# Interface substitutions in a minibinder against a 2Fe-2S ferredoxin

The starting design, a 93-residue minibinder, rested two helices against 2Fe-2S ferredoxin 1 from Hexamita inflata. All structures and outcomes here were computed predictions, not laboratory measurements.

Target: MIPIQIKQEGELLSYLVEKNKNLLQELKRLNIQINDGCDGKLTCGACHVQINSQKSQLNITDDEKDMLQFVPGVKGNSRLACGVLVEDSLTDSIITVVKQE

Starting design: HRRLRQQRLIRRKKKEIIRLVREIDRILAGLSEEAAKDLDEELARHKRQIFGIFAAYARENRKPGSDLDDVIRANENIIREVKRLLRKAKRAQ

A model of the two together, with the target as the first chain:
Amino acid sequence: MIPIQIKQEGELLSYLVEKNKNLLQELKRLNIQINDGCDGKLTCGACHVQINSQKSQLNITDDEKDMLQFVPGVKGNSRLACGVLVEDSLTDSIITVVKQE
Amino acid sequence: HRRLRQQRLIRRKKKEIIRLVREIDRILAGLSEEAAKDLDEELARHKRQIFGIFAAYARENRKPGSDLDDVIRANENIIREVKRLLRKAKRAQ
Repeated sequence: MIPIQIKQEGELLSYLVEKNKNLLQELKRLNIQINDGCDGKLTCGACHVQINSQKSQLNITDDEKDMLQFVPGVKGNSRLACGVLVEDSLTDSIITVVKQE
Repeated sequence: HRRLRQQRLIRRKKKEIIRLVREIDRILAGLSEEAAKDLDEELARHKRQIFGIFAAYARENRKPGSDLDDVIRANENIIREVKRLLRKAKRAQ
């Protein structure tokens, strides 16, 4: 289990997420309100998060980059939660859930 | 059956959209800023439309037994527009 903080709707709360799990799956297990519009094939960009970390973020696949180009409000620290593996580099990260209109 | 066929067709069309947009991005990256300006703006508009279409599929696909024909038509329409933009980009090379 590793500690993270989740920023959503002006609140910043601490959570424990399990290593080697998919970040979207862990956010859903924790009852974090996040759009999970994927059909299991990384075909939507609805699970947009911004990850602020002291460590390098992990690898981002070409498939995730292709989807991020369509997502409104993408920044340099933007990821799709369904493409993020929970690893030690995520420790003490602040994860902002980006609200979609 | 029909719904599974619709889902497979939509997946195929999404892959085609991504491929077309990648090719346009490659072409525009090789143009001067002035030559690419209007095409970049048109591509940005299409990218926003594409996001909306992907989001609409996600919403409709969660509904048990929903008919996905409107999503298929939206994908077909945007493919035609993106192909038109690709032709414009090729002419600007």

Binder residues Ile18 and Val21 (helix 1) and Lys47, Ile50, Phe51 and Phe54 (helix 2) surrounded Phe70 on a target helix. Binder Arg22 and Arg62 formed salt bridges with target Asp66 and Asp36, respectively. Each design modified the best binder so far, termed the reference, and only improvements were carried forward.

## 1. Lys14Tyr/Asp25Ser/Ala58Asn

Binder Lys14 hydrogen-bonded to the target's Thr43 backbone, Asp25 grazed target Gln69, and Ala58 met target Gly37. The substituted form was predicted to perform on a par with the reference. Tyr14 lost the hydrogen bond, while Asn58 added contact with target Cys44, possibly compensating.

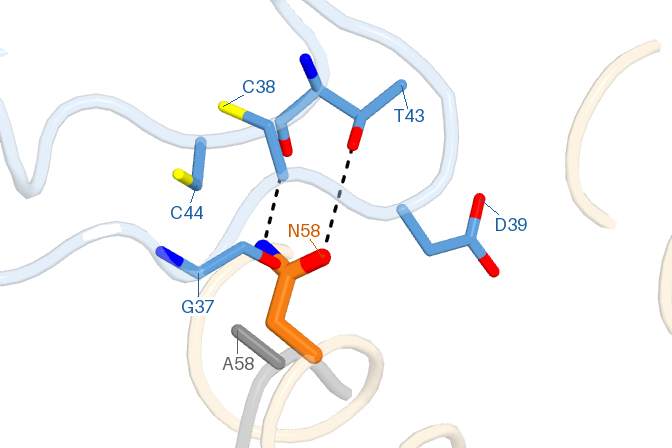
Ala58Asn beside target Gly37 and Cys44, with the old side chain gray, the new one orange and target residues blue. Here and below, any dashes link polar atoms that lie close in one sampled model; the description keeps to bonds found in a majority of the models.

## 2. Ile18Arg/Lys47Met/Phe51Ser

All three original residues touched target Phe70, with Phe51 also reaching target Gly45, Val71 and Pro72. Predicted engagement fell sharply. No reliable binding arrangement emerged, plausibly because the nonpolar cluster was disrupted.

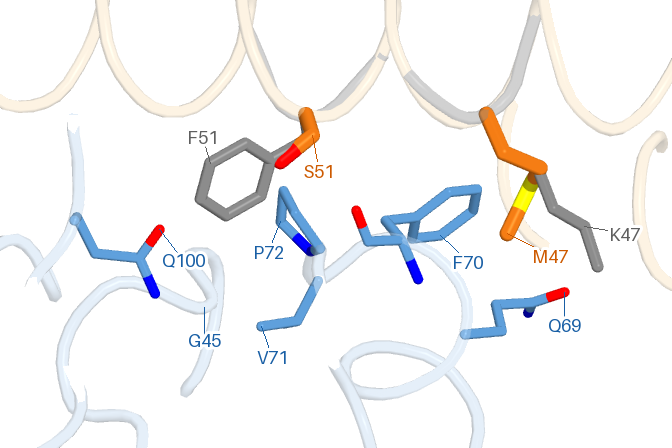
Phe51Ser/Lys47Met overlaid on the reference pose near target Gly45, Phe70 and Pro72.

## 3. Arg22Thr/Ala55Val

Binder Arg22 paired with target Asp66, while Ala55 (helix 2) had no lasting contact. Modeling suggested that the binder gained affinity, and this design became the reference. Thr22 only brushed target Gln69, and Val55 target Cys44, leaving the gain largely unexplained.

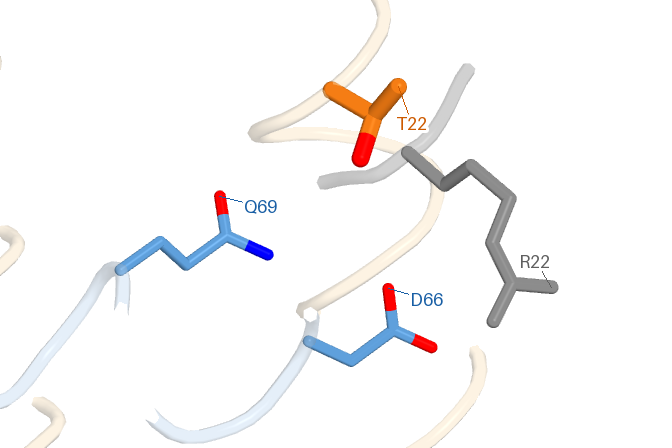
Arg22Thr beside target Asp66 and Gln69.

## 4. Lys47Gly/Phe51Tyr

Both original residues lay against target Phe70, and Phe51 now also touched target Ala46. The result was a far poorer predicted binder, which could not be placed confidently. Glycine may have destabilized helix 2, or tyrosine's hydroxyl may have suited the nonpolar site poorly.

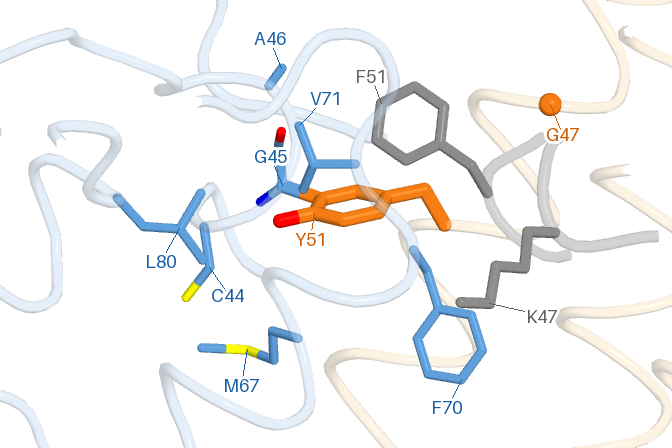
Phe51Tyr/Lys47Gly near target Ala46, Phe70 and Val71.

## 5. Lys14Glu/Phe51Leu

Binder Lys14 contacted target Thr43 and Met67, while Phe51 bridged two target loops. This form performed far worse in the predictions. Glu14 disengaged and Leu51 made only glancing contacts, suggesting that hydrophobicity alone could not replace the ring.

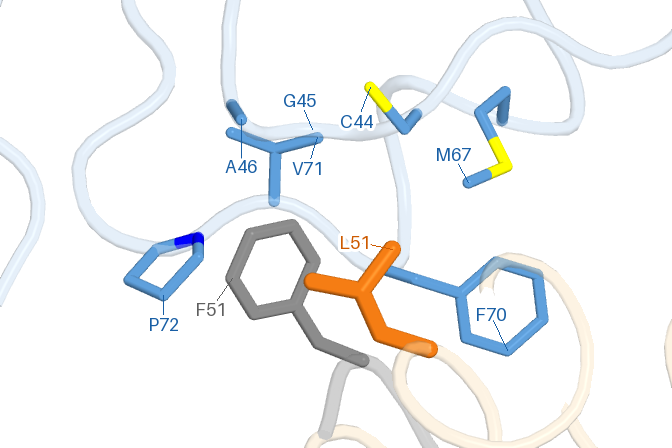
Phe51Leu near target Gly45, Met67, Phe70 and Pro72.

## 6. Phe51Trp/Ala58Gln

Binder Phe51 occupied the site between those loops, and Ala58 touched target Cys44. Computed engagement was greatly reduced. Trp51 kept most contacts but lost target Ala46, and Gln58 hydrogen-bonded to target Thr43. These contacts did not explain so large a decline.

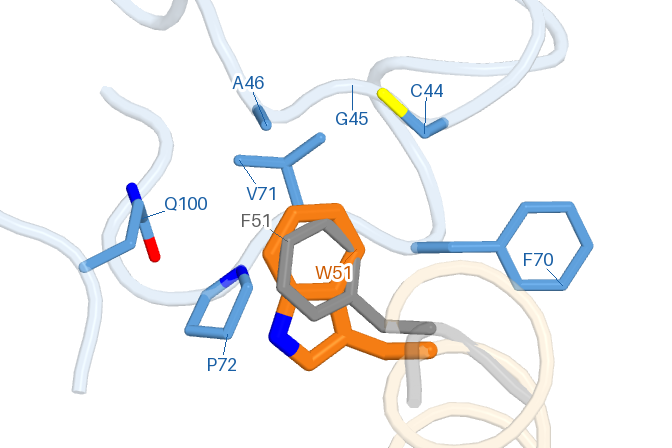
Phe51Trp among target Gly45, Ala46, Phe70 and Pro72.

## 7. Ala58His/Arg62Leu

Binder Ala58 adjoined target Cys44, while Arg62 skimmed target Asp36, Gly37 and Asp39. Modeling suggested a loss of affinity, although His58 hydrogen-bonded to the target's Asp36 and Gly37 backbone. Leu62 only grazed target Asp36, and removing positive charge beside this acidic loop may have contributed.

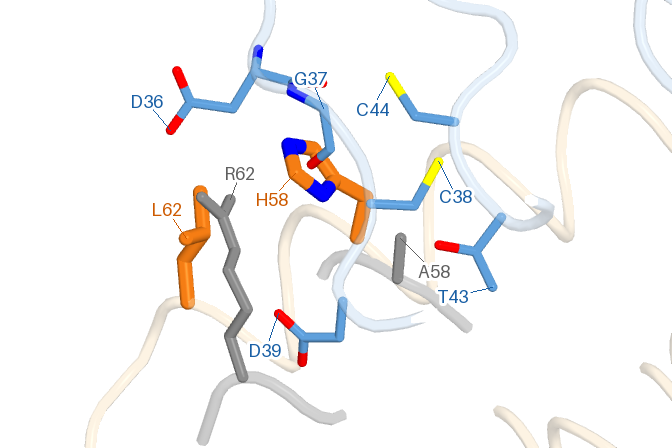
Ala58His/Arg62Leu near target Asp36, Gly37 and Cys44.

## 8. Ile18Asn/Arg59Gln

Binder Ile18 rested against target Asp66 and Phe70, whereas Arg59 (helix 2) lacked a steady partner. The design was predicted to be a much poorer binder. Asn18 kept both contacts and hydrogen-bonded to target Gln69, but a polar amide probably covered the aromatic ring less favorably.

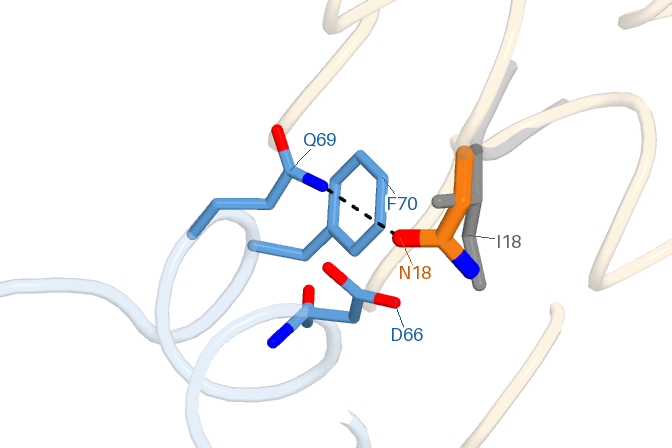
Ile18Asn beside target Asp66, Gln69 and Phe70.

## 9. Val55Ala/Arg62Lys/Ser66Ala

Binder Val55 lightly touched target Cys44, Arg62 skirted the acidic loop, and Ser66, in a binder loop, made no persistent contact. Predicted performance was worse than the reference. Lys62 formed a salt bridge with target Asp36, but Ala55 lost its contact, hinting that valine had been useful.

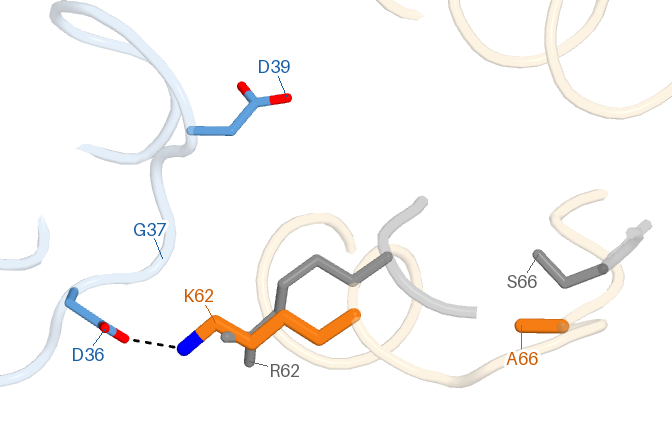
Arg62Lys/Ser66Ala with target Asp36, Gly37 and Asp39.

## 10. Lys14Gln/Val55Arg/Ala58Asp

Binder Lys14 bonded to target Thr43, while Val55 and Ala58 bordered target Cys44. Modeled engagement was reduced. Gln14 disengaged, Arg55 met target Ala46, and Asp58 met target Cys38. The lost hydrogen bond or added negative charge near the acidic loop could have been responsible.

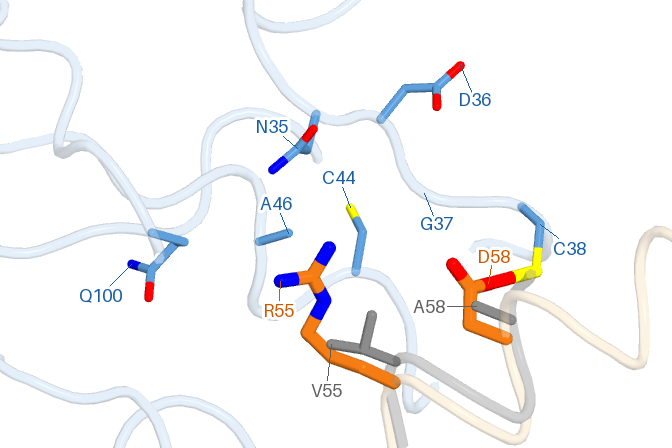
Ala58Asp/Val55Arg near target Cys38, Cys44 and Ala46.

## 11. Ile18Val/Val21Ala/Thr22Asn

Binder Ile18 and Val21 flanked target Phe70, and Thr22 grazed target Gln69. Modeling indicated a gain in affinity, making this design the reference. Val18 and Ala21 preserved the packing, Asn22 hydrogen-bonded to target Asp66 and Gln69, and binder Lys47 gained a hydrogen bond to the same glutamine. Smaller nonpolar side chains may have let these polar partners meet, although no substitution was tested alone.

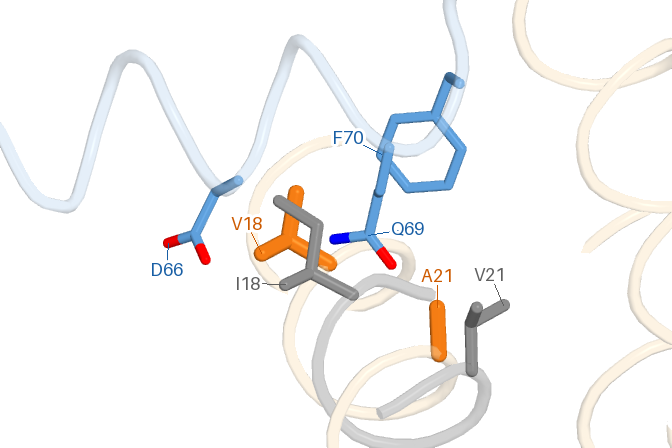
Ile18Val/Val21Ala beside target Asp66, Gln69 and Phe70.

## 12. Lys14Arg/Arg62Lys/Asp69Gln

Binder Lys14 bonded to target Thr43, Arg62 brushed target Asp36 and Gly37, and binder Asp69 (helix 3) had no steady contact. Predicted binding was about level with the reference. Arg14 added a hydrogen bond to the target's Leu42 backbone, and Lys62 paired with target Asp36. Both stayed positive, perhaps explaining the tolerance.

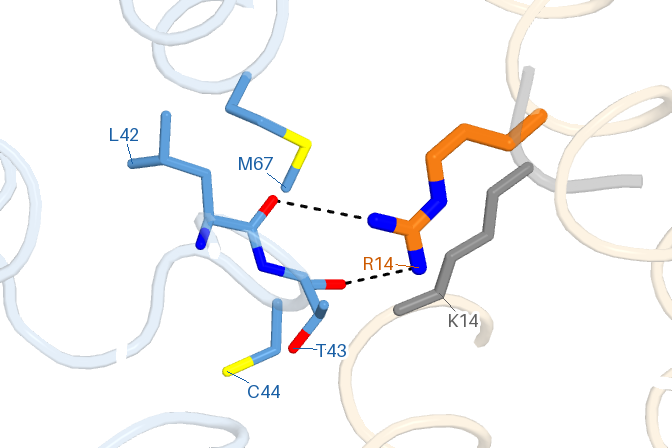
Lys14Arg beside target Leu42 and Thr43.

## 13. Val18Phe/Asn22Asp/Phe51Ala

Binder Val18 and Phe51 contacted target Phe70, while Asn22 bridged target Asp66 and Gln69. This form was predicted to perform far worse. Phe18 reached target Met67, but Ala51 retained almost no contact, Asp22 sat near target Asp66, and binder Lys47 lost its packing against target Gln69. Charge repulsion and the missing ring probably both contributed.

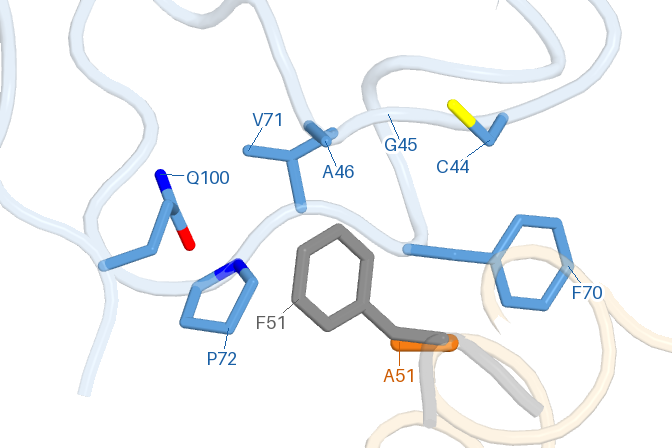
Phe51Ala near target Gly45, Phe70 and Pro72.

## 14. Ile17Ala/Phe51Tyr/Phe54Ile

Binder Ile17 (helix 1) grazed target Phe70, Phe51 lay between the target loops, and Phe54 covered target Cys44, Met67 and Phe70. Computed engagement dropped steeply, with no dependable pose. Altering both aromatic residues likely spoiled the central packing.

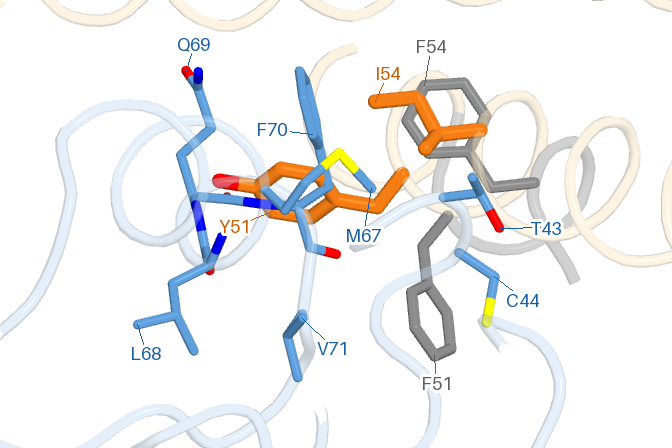
Phe51Tyr/Phe54Ile overlaid on the reference pose near target Cys44, Met67 and Phe70.

## 15. Ile17Pro/Asn22Ser

Binder Ile17 scarcely reached target Phe70, whereas Asn22 bonded to target Asp66 and Gln69. Modeling suggested a large loss of affinity and left the placement uncertain. Proline, lacking a backbone hydrogen-bond donor, may have distorted helix 1, and serine may have been too short to bridge both partners.

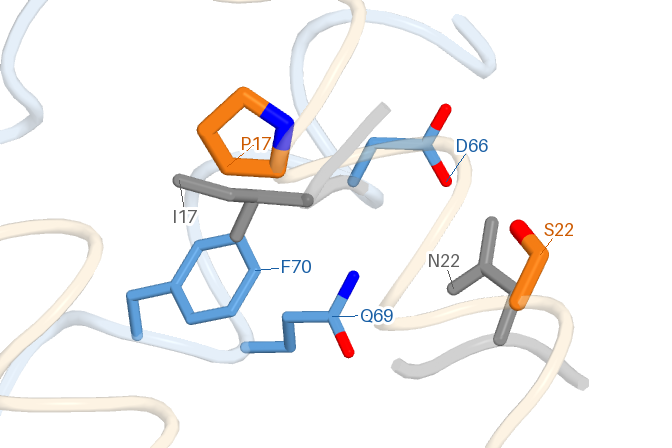
Asn22Ser/Ile17Pro overlaid on the reference pose near target Asp66, Gln69 and Phe70.

## 16. Lys14Arg/Gln49Glu

Binder Lys14 engaged the target's Thr43 backbone, and Gln49 (helix 2) had no lasting partner. Expected binding was on a par with the reference. Arg14 kept the hydrogen bond and Glu49 remained uninvolved, suggesting that arginine could stand in for lysine.

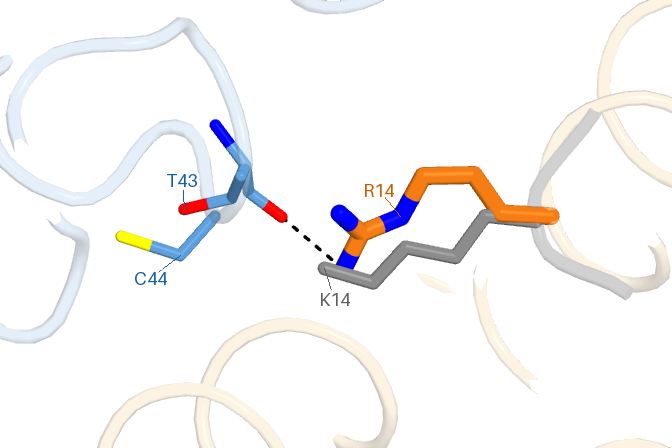
Lys14Arg beside target Thr43 and Cys44.

## 17. Ile50Ala/Arg62Lys/Arg73Val

Binder Ile50 touched target Phe70, Arg62 skimmed the acidic loop, and Arg73 (helix 3) lacked stable contact. This form matched the reference closely in predicted performance. Ala50 still reached target Phe70, and Lys62 paired with target Asp36, so bulk at binder position 50 appeared dispensable.

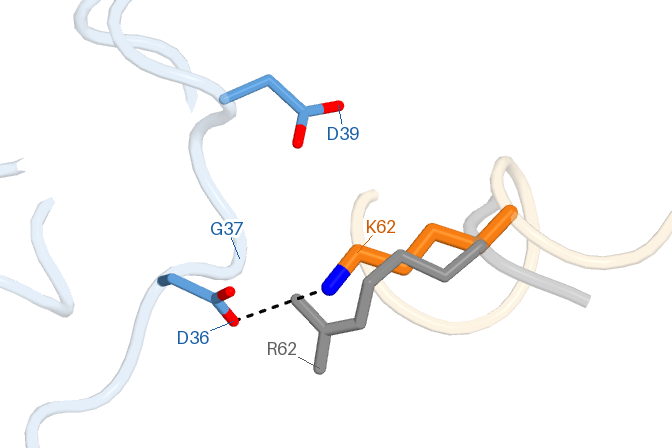
Arg62Lys beside target Asp36, Gly37 and Asp39.

## 18. Ala21Trp/Lys47Leu

Both original residues bordered target Phe70, and Lys47 hydrogen-bonded to target Gln69. The prediction was of a far poorer binder with no well-defined placement. Tryptophan may have crowded the interface, and leucine's side chain could not supply the hydrogen bond.

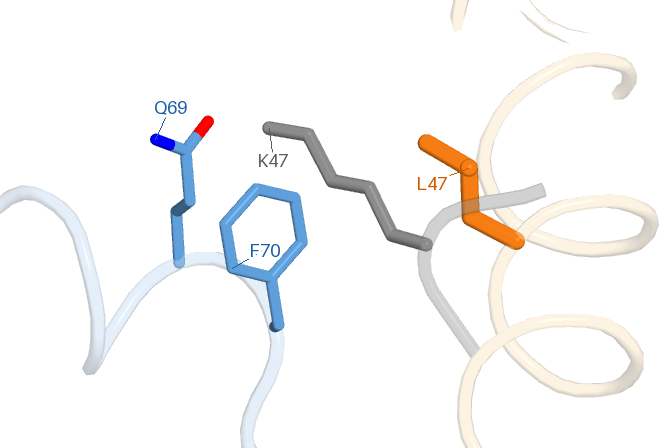
Lys47Leu overlaid on the reference pose near target Gln69 and Phe70.

## What the predictions favored

Design 11 was the best overall, combining Ile18Val/Val21Ala/Arg22Asn/Ala55Val relative to the start. It had a confidently modeled interface and far better predicted binding than the starting design.

Final design: HRRLRQQRLIRRKKKEIVRLANEIDRILAGLSEEAAKDLDEELARHKRQIFGIFVAYARENRKPGSDLDDVIRANENIIREVKRLLRKAKRAQ

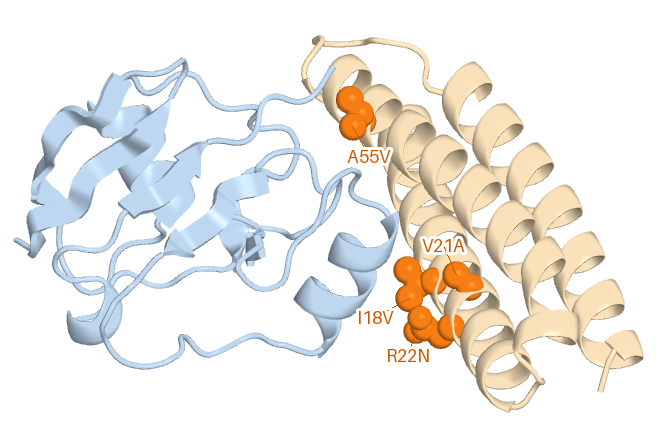
The final complex, with the target pale blue, the binder pale orange and side chains differing from the start as orange spheres.

The predictions favored a close nonpolar enclosure of target Phe70, built from binder Phe51 and Phe54, compact Val18 and Ala21, and isoleucine or alanine at position 50. Every design replacing Phe51 fared far worse, although each carried other substitutions.

Around this core, they favored hydrogen-bond donors: binder Asn22 for target Asp66 and Gln69, Lys47 for target Gln69, and lysine or arginine at position 14 for the target's Thr43 backbone. Binder Val55, alanine or asparagine at 58 and a positive residue at 62 had more tentative support.

The binder features to avoid, judging from these combined substitutions, were polar residues at 18, great bulk at 21, negative charge at 14, 22 or 58, and proline or glycine substitutions in the contacting helices. Extra hydrogen bonds did not rescue predicted binding when the enclosure of target Phe70 was compromised.